The binder covers a patch of nicotinamide-nucleotide amidohydrolase PncC where the start of the chain lies beside a helix and a neighboring strand. That surface mixes hydrocarbon side chains with charged ones and exposed backbone. All the structures and binding effects here come from a prediction model, and none has been measured in a lab.

The target sequence is: MNIPMQAVSFLTSRGLKLATAESCTGGQIASYLASVPGSGACLDVGFVSYSPSGKAGFLGVRRTTMEQFGLTSEEVAHEMAEGVLRQEGCCADVAVSNTGLADAAPEGGPPAGTQCFAWSFRTRNGELLTFTETRLFPGDRNEVRSAAALYALSRIEHYFDRLPRTQREHSQRTSP

The starting binder, a 112-residue nanobody, is: EVQLVESGGGLVQAGGSLRLSCVASGITIEYLPLAWYRQPPGNERDWVATIIGDLITYADSVKGRFTVSRDNAKNTLYLQMNSLEPEDTATYYCWDQTNQIWGQGTLVTVSS

The two are predicted to dock like this:
């Protein structure tokens, strides 16, 4: 079973719906998940926000966070993931976000291939629990983007299992 | 405890072949993002190849000559190296990207 199939199997077996907030991966996290038959049961919504204005305006990423930590940072990824879950009408139980550099390294910033991620989970009391990672992926632009998207999906179950047991029971959402 | 142990290095003539093994313990490698790196004498480690799920990517310098494969039953990652050149001389390392753990390395020497 490949990574997208494992992610769909996990999400559907737990009744979880996923939302995505993607920058560098450009929609590939959602696209990999959607390629699996039956993924409509667990894929809720995906955002692609390349620009700082898109991140701020649609996902609520604070401009001070982007200024202080840079666009390729766990702090920005954190706010992207939580921002998706805070959207009015969002029914997702978990969000995964990505912001990163595929093939260019700004002076003074992280090296090319650096990818930041967040996985954010909704609890029954309305709080969000969020985990973050930074990883460096070798290869050309599209190889980096593809590897980062698969990596994001591969870690959903890991971080779900790290939630406190009571939070795992409360993070599930009853579908209409 | 997670450990990666490489083996299969040795001396080979140019144009020859070797297969390296990386045996993992303390983790199951089937879905784990793993990589091969190499460190030529006196130089920094260079990326060789990455495997994540069904996605395999290669550095341009080895593409078409090197092949990565995985044996899940043996919890082992392989690097098949064909058409070896003297420039392939290096210590080869297996790397677990998730846990950020290196193996100890195995030396490959390609003689002209």
């Amino acid at each position: 079973m490949n990574i997208p199939m494992q992610a769909v199997s996990f999400l559907t077996s737990r009744g979880l719906k996923l939302a995505t907030a993607e920058s560098c991966t450009g929609g590939q996290i959602a696209s990999y998940l959607a390629s699996v038959p039956g993924s409509g049961a667990c894929l809720d919504v995906g955002f692609v926000s390349y620009s700082p204005s898109g991140k701020a305006g649609f996902l609520g990423v604070r401009r001070t966070t982007m200024e202080q930590f840079g666009l390729t940072s766990e702090e920005v990824a954190h706010e992207m993931a939580e921002g998706v879950l805070r959207q009015e009408g969002c029914c997702a139980d978990v969000a995964v976000s990505n912001t990163g550099l595929a093939d260019a390294a700004p002076e003074g910033g992280p090296p090319a291939g650096t990818q930041c991620f967040a996985w954010s989970f909704r609890t029954r009391n309305g709080e969000l629990l969020t985990f973050t990672e930074t990883r460096l992926f070798p290869g050309d632009r599209n190889e980096v983007r593809s590897a980062a998207a698969l990596y994001a999906l591969s870690r959903i179950e890991h971080y779900f299992d790290r939630l406190p047991r009571t939070q795992r029971e409360h993070s599930q959402r009853t579908s209409p | 405890e997670v450990q990666l142990v490489e083996s299969g290095g040795g001396l080979v003539q140019a144009g020859g072949s070797l297969r390296l093994s990386c045996v993992a313990s303390g983790i199951t490698i089937e879905y784990l993002p793993l990589a091969w790196y190499r460190q030529p004498p006196g130089n920094e480690r260079d990326w060789v190849a990455t495997i994540i799920g069904d996605l395999i990517t290669y550095a341009d310098s080895v593409k078409g000559r090197f092949t990565v494969s995985r044996d899940n039953a043996k919890n082992t990652l392989y690097l098949q190296m064909n058409s070896l050149e003297p420039e392939d001389t290096a210590t080869y390392y297996c790397w677990d990207q998730t846990n950020q753990i290196w193996g100890q390395g195995t030396l490959v020497t390609v003689s002209s």

Residues are numbered sequentially along each chain, not by an antibody scheme. At the outset, the binder's CDR1 loop meets the target's N-terminus and Y151, CDR2 lies along the helix from E143 to Y151, and CDR3 reaches the strand from R135 to F137. The framework's W47 rests on target P138 and G139. Each design is made from the template, the best design so far, and compared with it.

What does I52→Y do in CDR2? Predicted binding is much weaker. In the template, the binder's I52 nestles against target I3, A147, L150 and Y151, a largely nonpolar cluster that suits isoleucine. With tyrosine, the model cannot place the binder reliably. The longer, rigid ring may not fit that space.

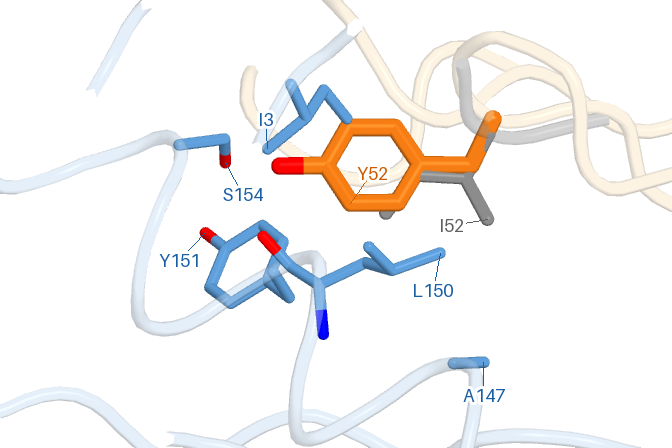
I52→Y near target I3, A147, L150 and Y151, with the old side chain gray, the new one orange and target residues blue. These views use one predicted model apiece and draw its polar contacts as dashes; the discussion ignores those that don't recur across predictions.

How about Y31→F/I56→K? This design scores above the template and takes its place. The binder's Y31 contacts target M1 and Q6 and hydrogen-bonds to the M1 backbone. F31, without the hydroxyl, gives up M1 and lies against N2, I3 and Q6, so perhaps the plain ring settles better beside the nonpolar I3. Binder position 56 makes no lasting target contact as either residue, but the changes come together and neither can take sole credit.

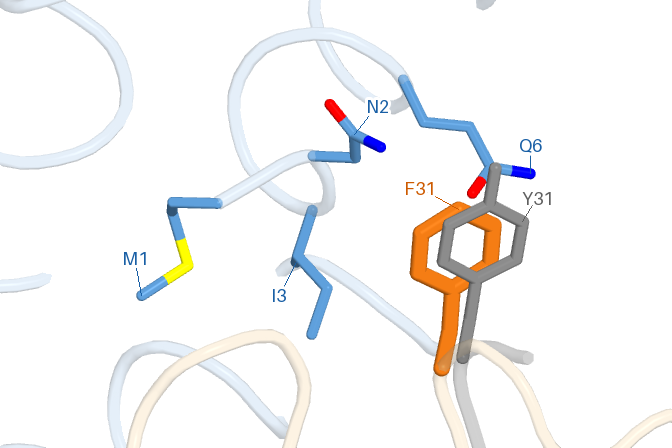
Y31→F beside target M1, N2, I3 and Q6.

Can valine stand in for threonine, in T57→V? The change is predicted to weaken binding sharply, leaving no dependable binding mode. The binder's T57 sits against target E143. Valine has nearly the same shape but swaps a hydroxyl for a methyl, which is plausibly a poorer neighbor for a charged carboxylate.

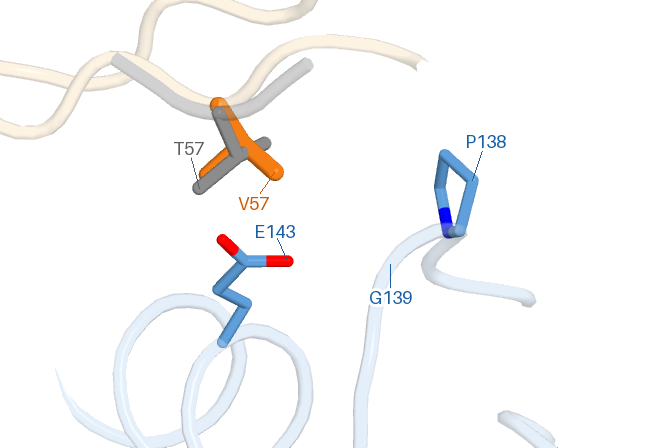
T57→V with target P138, G139 and E143.

What happens with I52→P? The design is far less likely to bind, by the model, and its position on the target is uncertain. Proline probably cannot reach across the target's I3, A147, L150 and Y151 as isoleucine does, and it also constrains the loop's backbone.

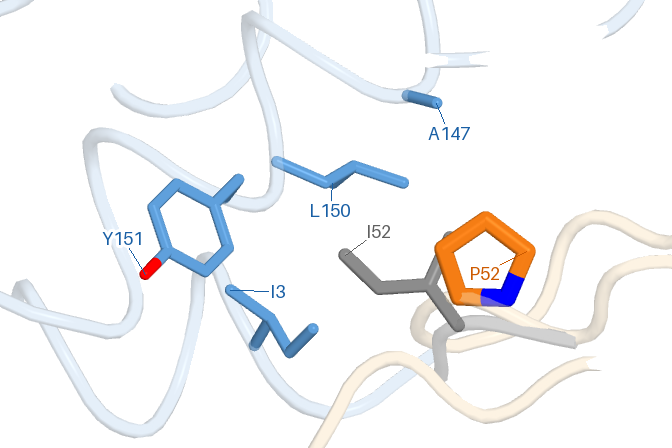
I52→P facing target I3, A147, L150 and Y151.

And I52→L/D54→S? The pair scores far below the template, with no trustworthy pose. Leucine keeps isoleucine's size and greasiness but branches at a different carbon. The binder's D54, meanwhile, touches target M1 and hydrogen-bonds to its backbone, which the shorter serine may not manage. Either change could be responsible.

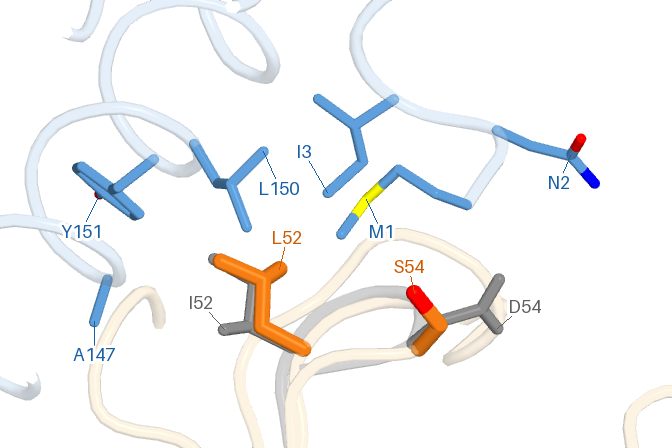
I52→L/D54→S near target M1, N2, I3, A147, L150 and Y151.

Over in CDR3, what comes of T98→I? Predicted binding is much weaker, and no clear arrangement emerges. The binder's T98 makes a backbone hydrogen bond with target R135 and leans on R155. Isoleucine adds bulk and removes a hydroxyl, which may be awkward between the arginines.

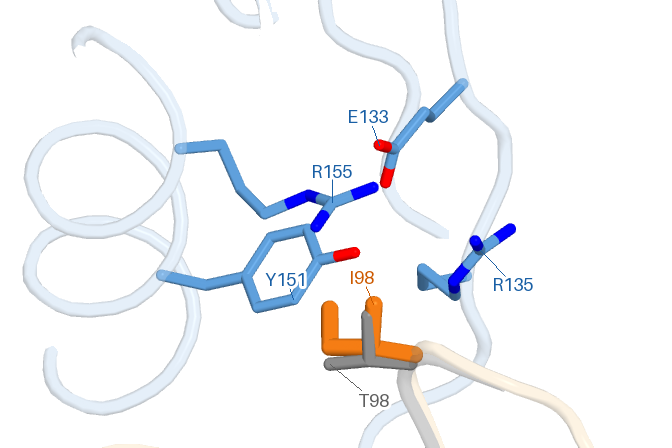
T98→I among target E133, R135, Y151 and R155.

Next door, how does Q97→Y fare? It falls far below the template in the prediction, and the model finds no convincing fit. The binder's Q97 hydrogen-bonds through its backbone to target R135, also bonds to the L136 backbone, and touches F137. A bulky ring in place of the amide could disrupt this close approach to the strand.

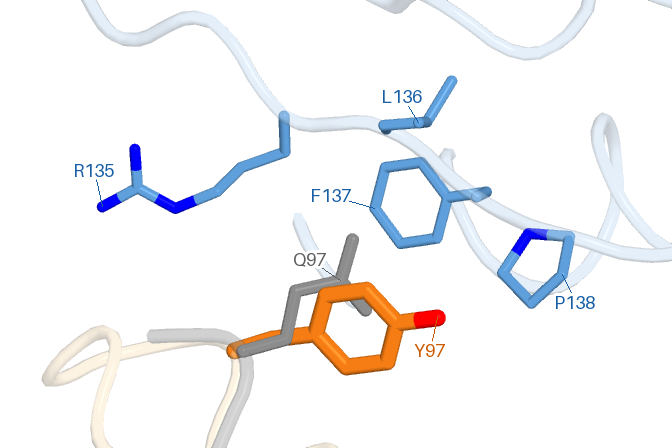
Q97→Y alongside target R135, L136, F137 and P138.

What about F31→M/I52→K? Together they are predicted to weaken binding greatly, with no reliable placement. Methionine replaces the ring that lies on target N2, I3 and Q6, while lysine brings a charge into the nonpolar cluster around A147 and L150. Burying a charge is usually costly, though this design cannot separate the two effects.

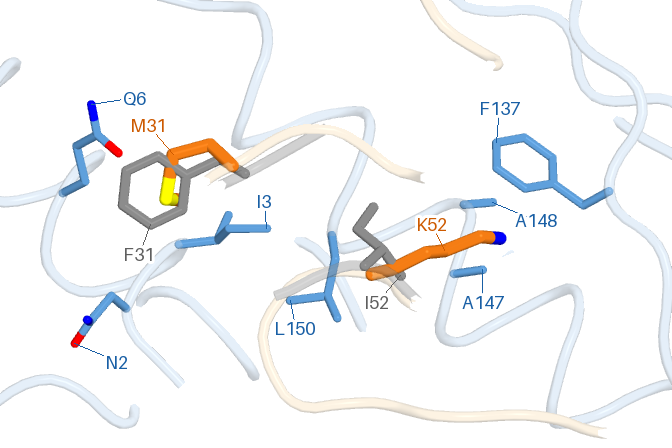
F31→M/I52→K with target N2, I3, Q6, F137, A147, A148 and L150.

What follows from G53→T? By the model, binding becomes much less likely and the pose is unresolved. The binder's G53 only grazes target I3, so lost contact explains little. Threonine may crowd the interface or resist a backbone turn that glycine allows.

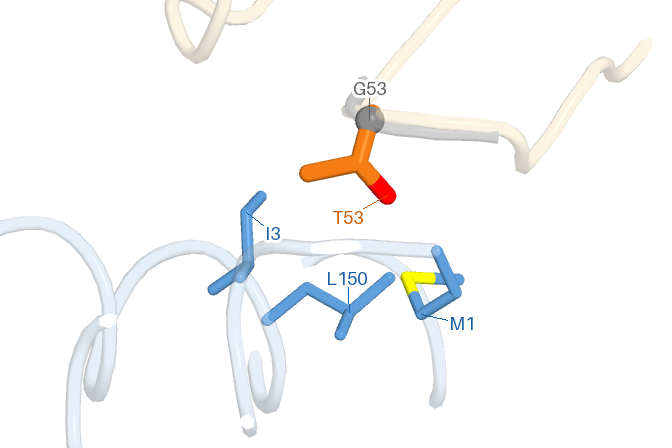
G53→T near target M1, I3 and L150.

Where does I52→W land? It scores far below the template, again without a credible complex. Tryptophan is hydrophobic but probably too big for the space by target I3, A147, L150 and Y151. Taken together, the designs at this position suggest that isoleucine's shape matters as well as its nonpolar character.

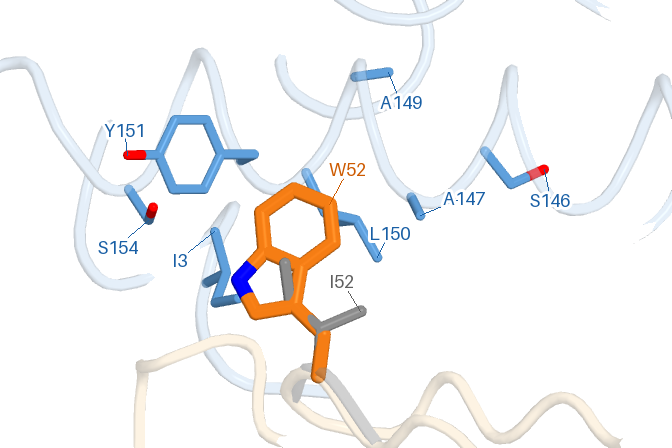
I52→W by target I3, S146, A147, A149, L150, Y151 and S154.

Back in CDR1, what is the effect of E30→N/F31→H? Predicted binding is far weaker, and the binder has no settled position. Its E30 merely brushes target N2, whereas F31 lies against N2, I3 and Q6. The smaller, more polar histidine may suit I3 less well, but a contribution from position 30 cannot be excluded.

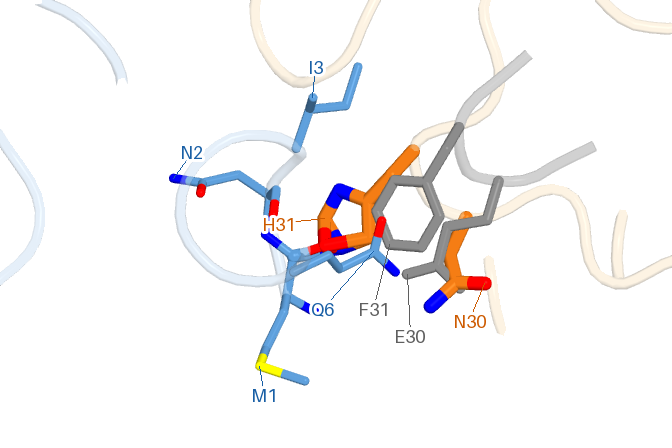
E30→N/F31→H beside target M1, N2, I3 and Q6.

What if T98→D puts an acid near the arginines? The design is much less likely to bind, by the model, which offers no firm pose. Opposite charges might be expected to attract, yet nothing shows aspartate reproducing threonine's contacts with target R135 and R155. Since isoleucine also fares poorly, the site may prefer a side chain that is both small and neutral.

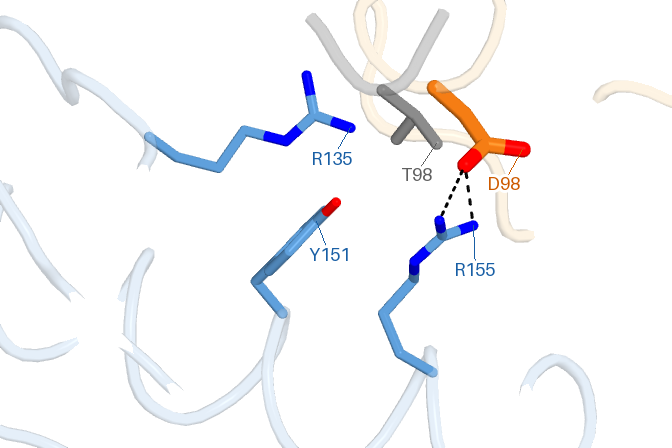
T98→D with target R135, Y151 and R155.

How does Y58→V compare? It is predicted to weaken binding. The binder's Y58 has only a glancing contact with target E143, and valine has no persistent one. A salt bridge between the binder's K63 and E143 also disappears, hinting that the tyrosine helps position this part of the nanobody.

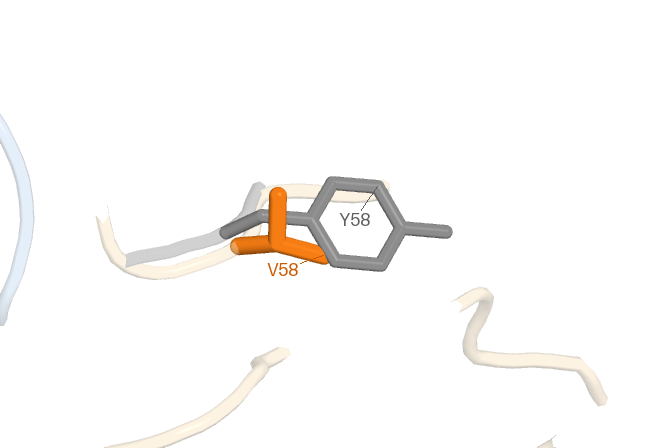
Y58→V, with no target residue close enough to be drawn.

What do E30→D/P33→N bring? Predicted binding is much stronger, and this becomes the template. The binder's D30 drops the faint contact with target N2, while N33 rests on Y151 just as proline does. Elsewhere, the binder's T98 gains contact with Y151 and Q100 with R135, as Q97 leaves F137. The CDR1 changes may let CDR3 sit better, although their individual shares are unknown.

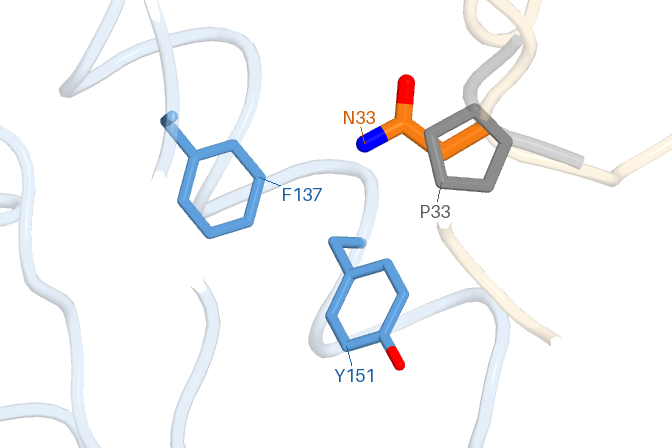
P33→N near target F137 and Y151.

What does shortening the amide with Q97→N do? The design scores above the template, and the change is kept. The binder's N97 preserves the hydrogen bonds to target R135 and the L136 backbone, while shedding glutamine's packing against R135. The contacts do not explain the gain, though a compact amide may fit beside the strand more easily than glutamine or tyrosine.

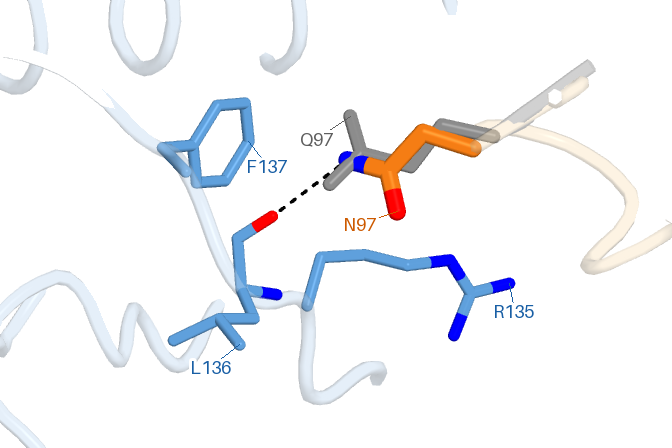
Q97→N alongside target R135, L136 and F137.

That design is the best overall. It carries E30→D/Y31→F/P33→N/I56→K/Q97→N, has a confidently modelled interface, and scores far above the starting nanobody.

Its sequence is: EVQLVESGGGLVQAGGSLRLSCVASGITIDFLNLAWYRQPPGNERDWVATIIGDLKTYADSVKGRFTVSRDNAKNTLYLQMNSLEPEDTATYYCWDNTNQIWGQGTLVTVSS

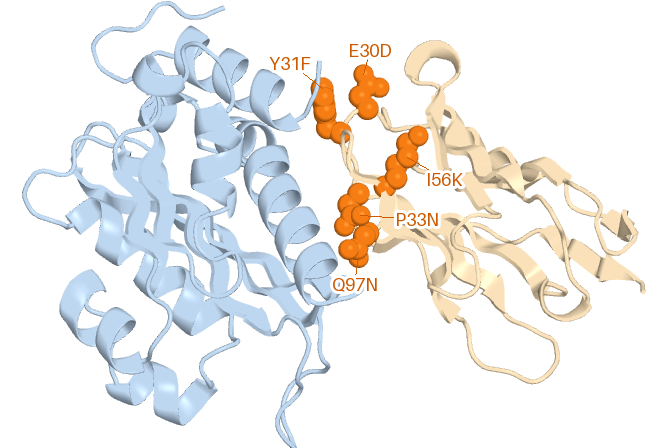
The final complex, with the target pale blue, the binder pale orange and side chains that differ from the start as orange spheres.

For this target, the predictions favor a close nonpolar fit bordered by compact polar residues. The binder's I52 covers target I3, A147, L150 and Y151, with L55 beside it on the helix and F31 on I3 and Q6. In CDR3, a short amide at 97 and threonine at 98 hold the target's strand through hydrogen bonds, supported by Q100 against R135. N33 on Y151 is favored in combination with D30. W47 stays on the target's P138 and G139 loop, though neither it nor L55 is varied here.

The predictions also favor keeping the binder's G53, T57 and Y58, even though the first and last have only slight contact with the target. They argue against large rings or proline at 52, tyrosine at 97, extra nonpolar bulk or a negative charge at 98, and removing the hydroxyl at 57 beside the target's E143.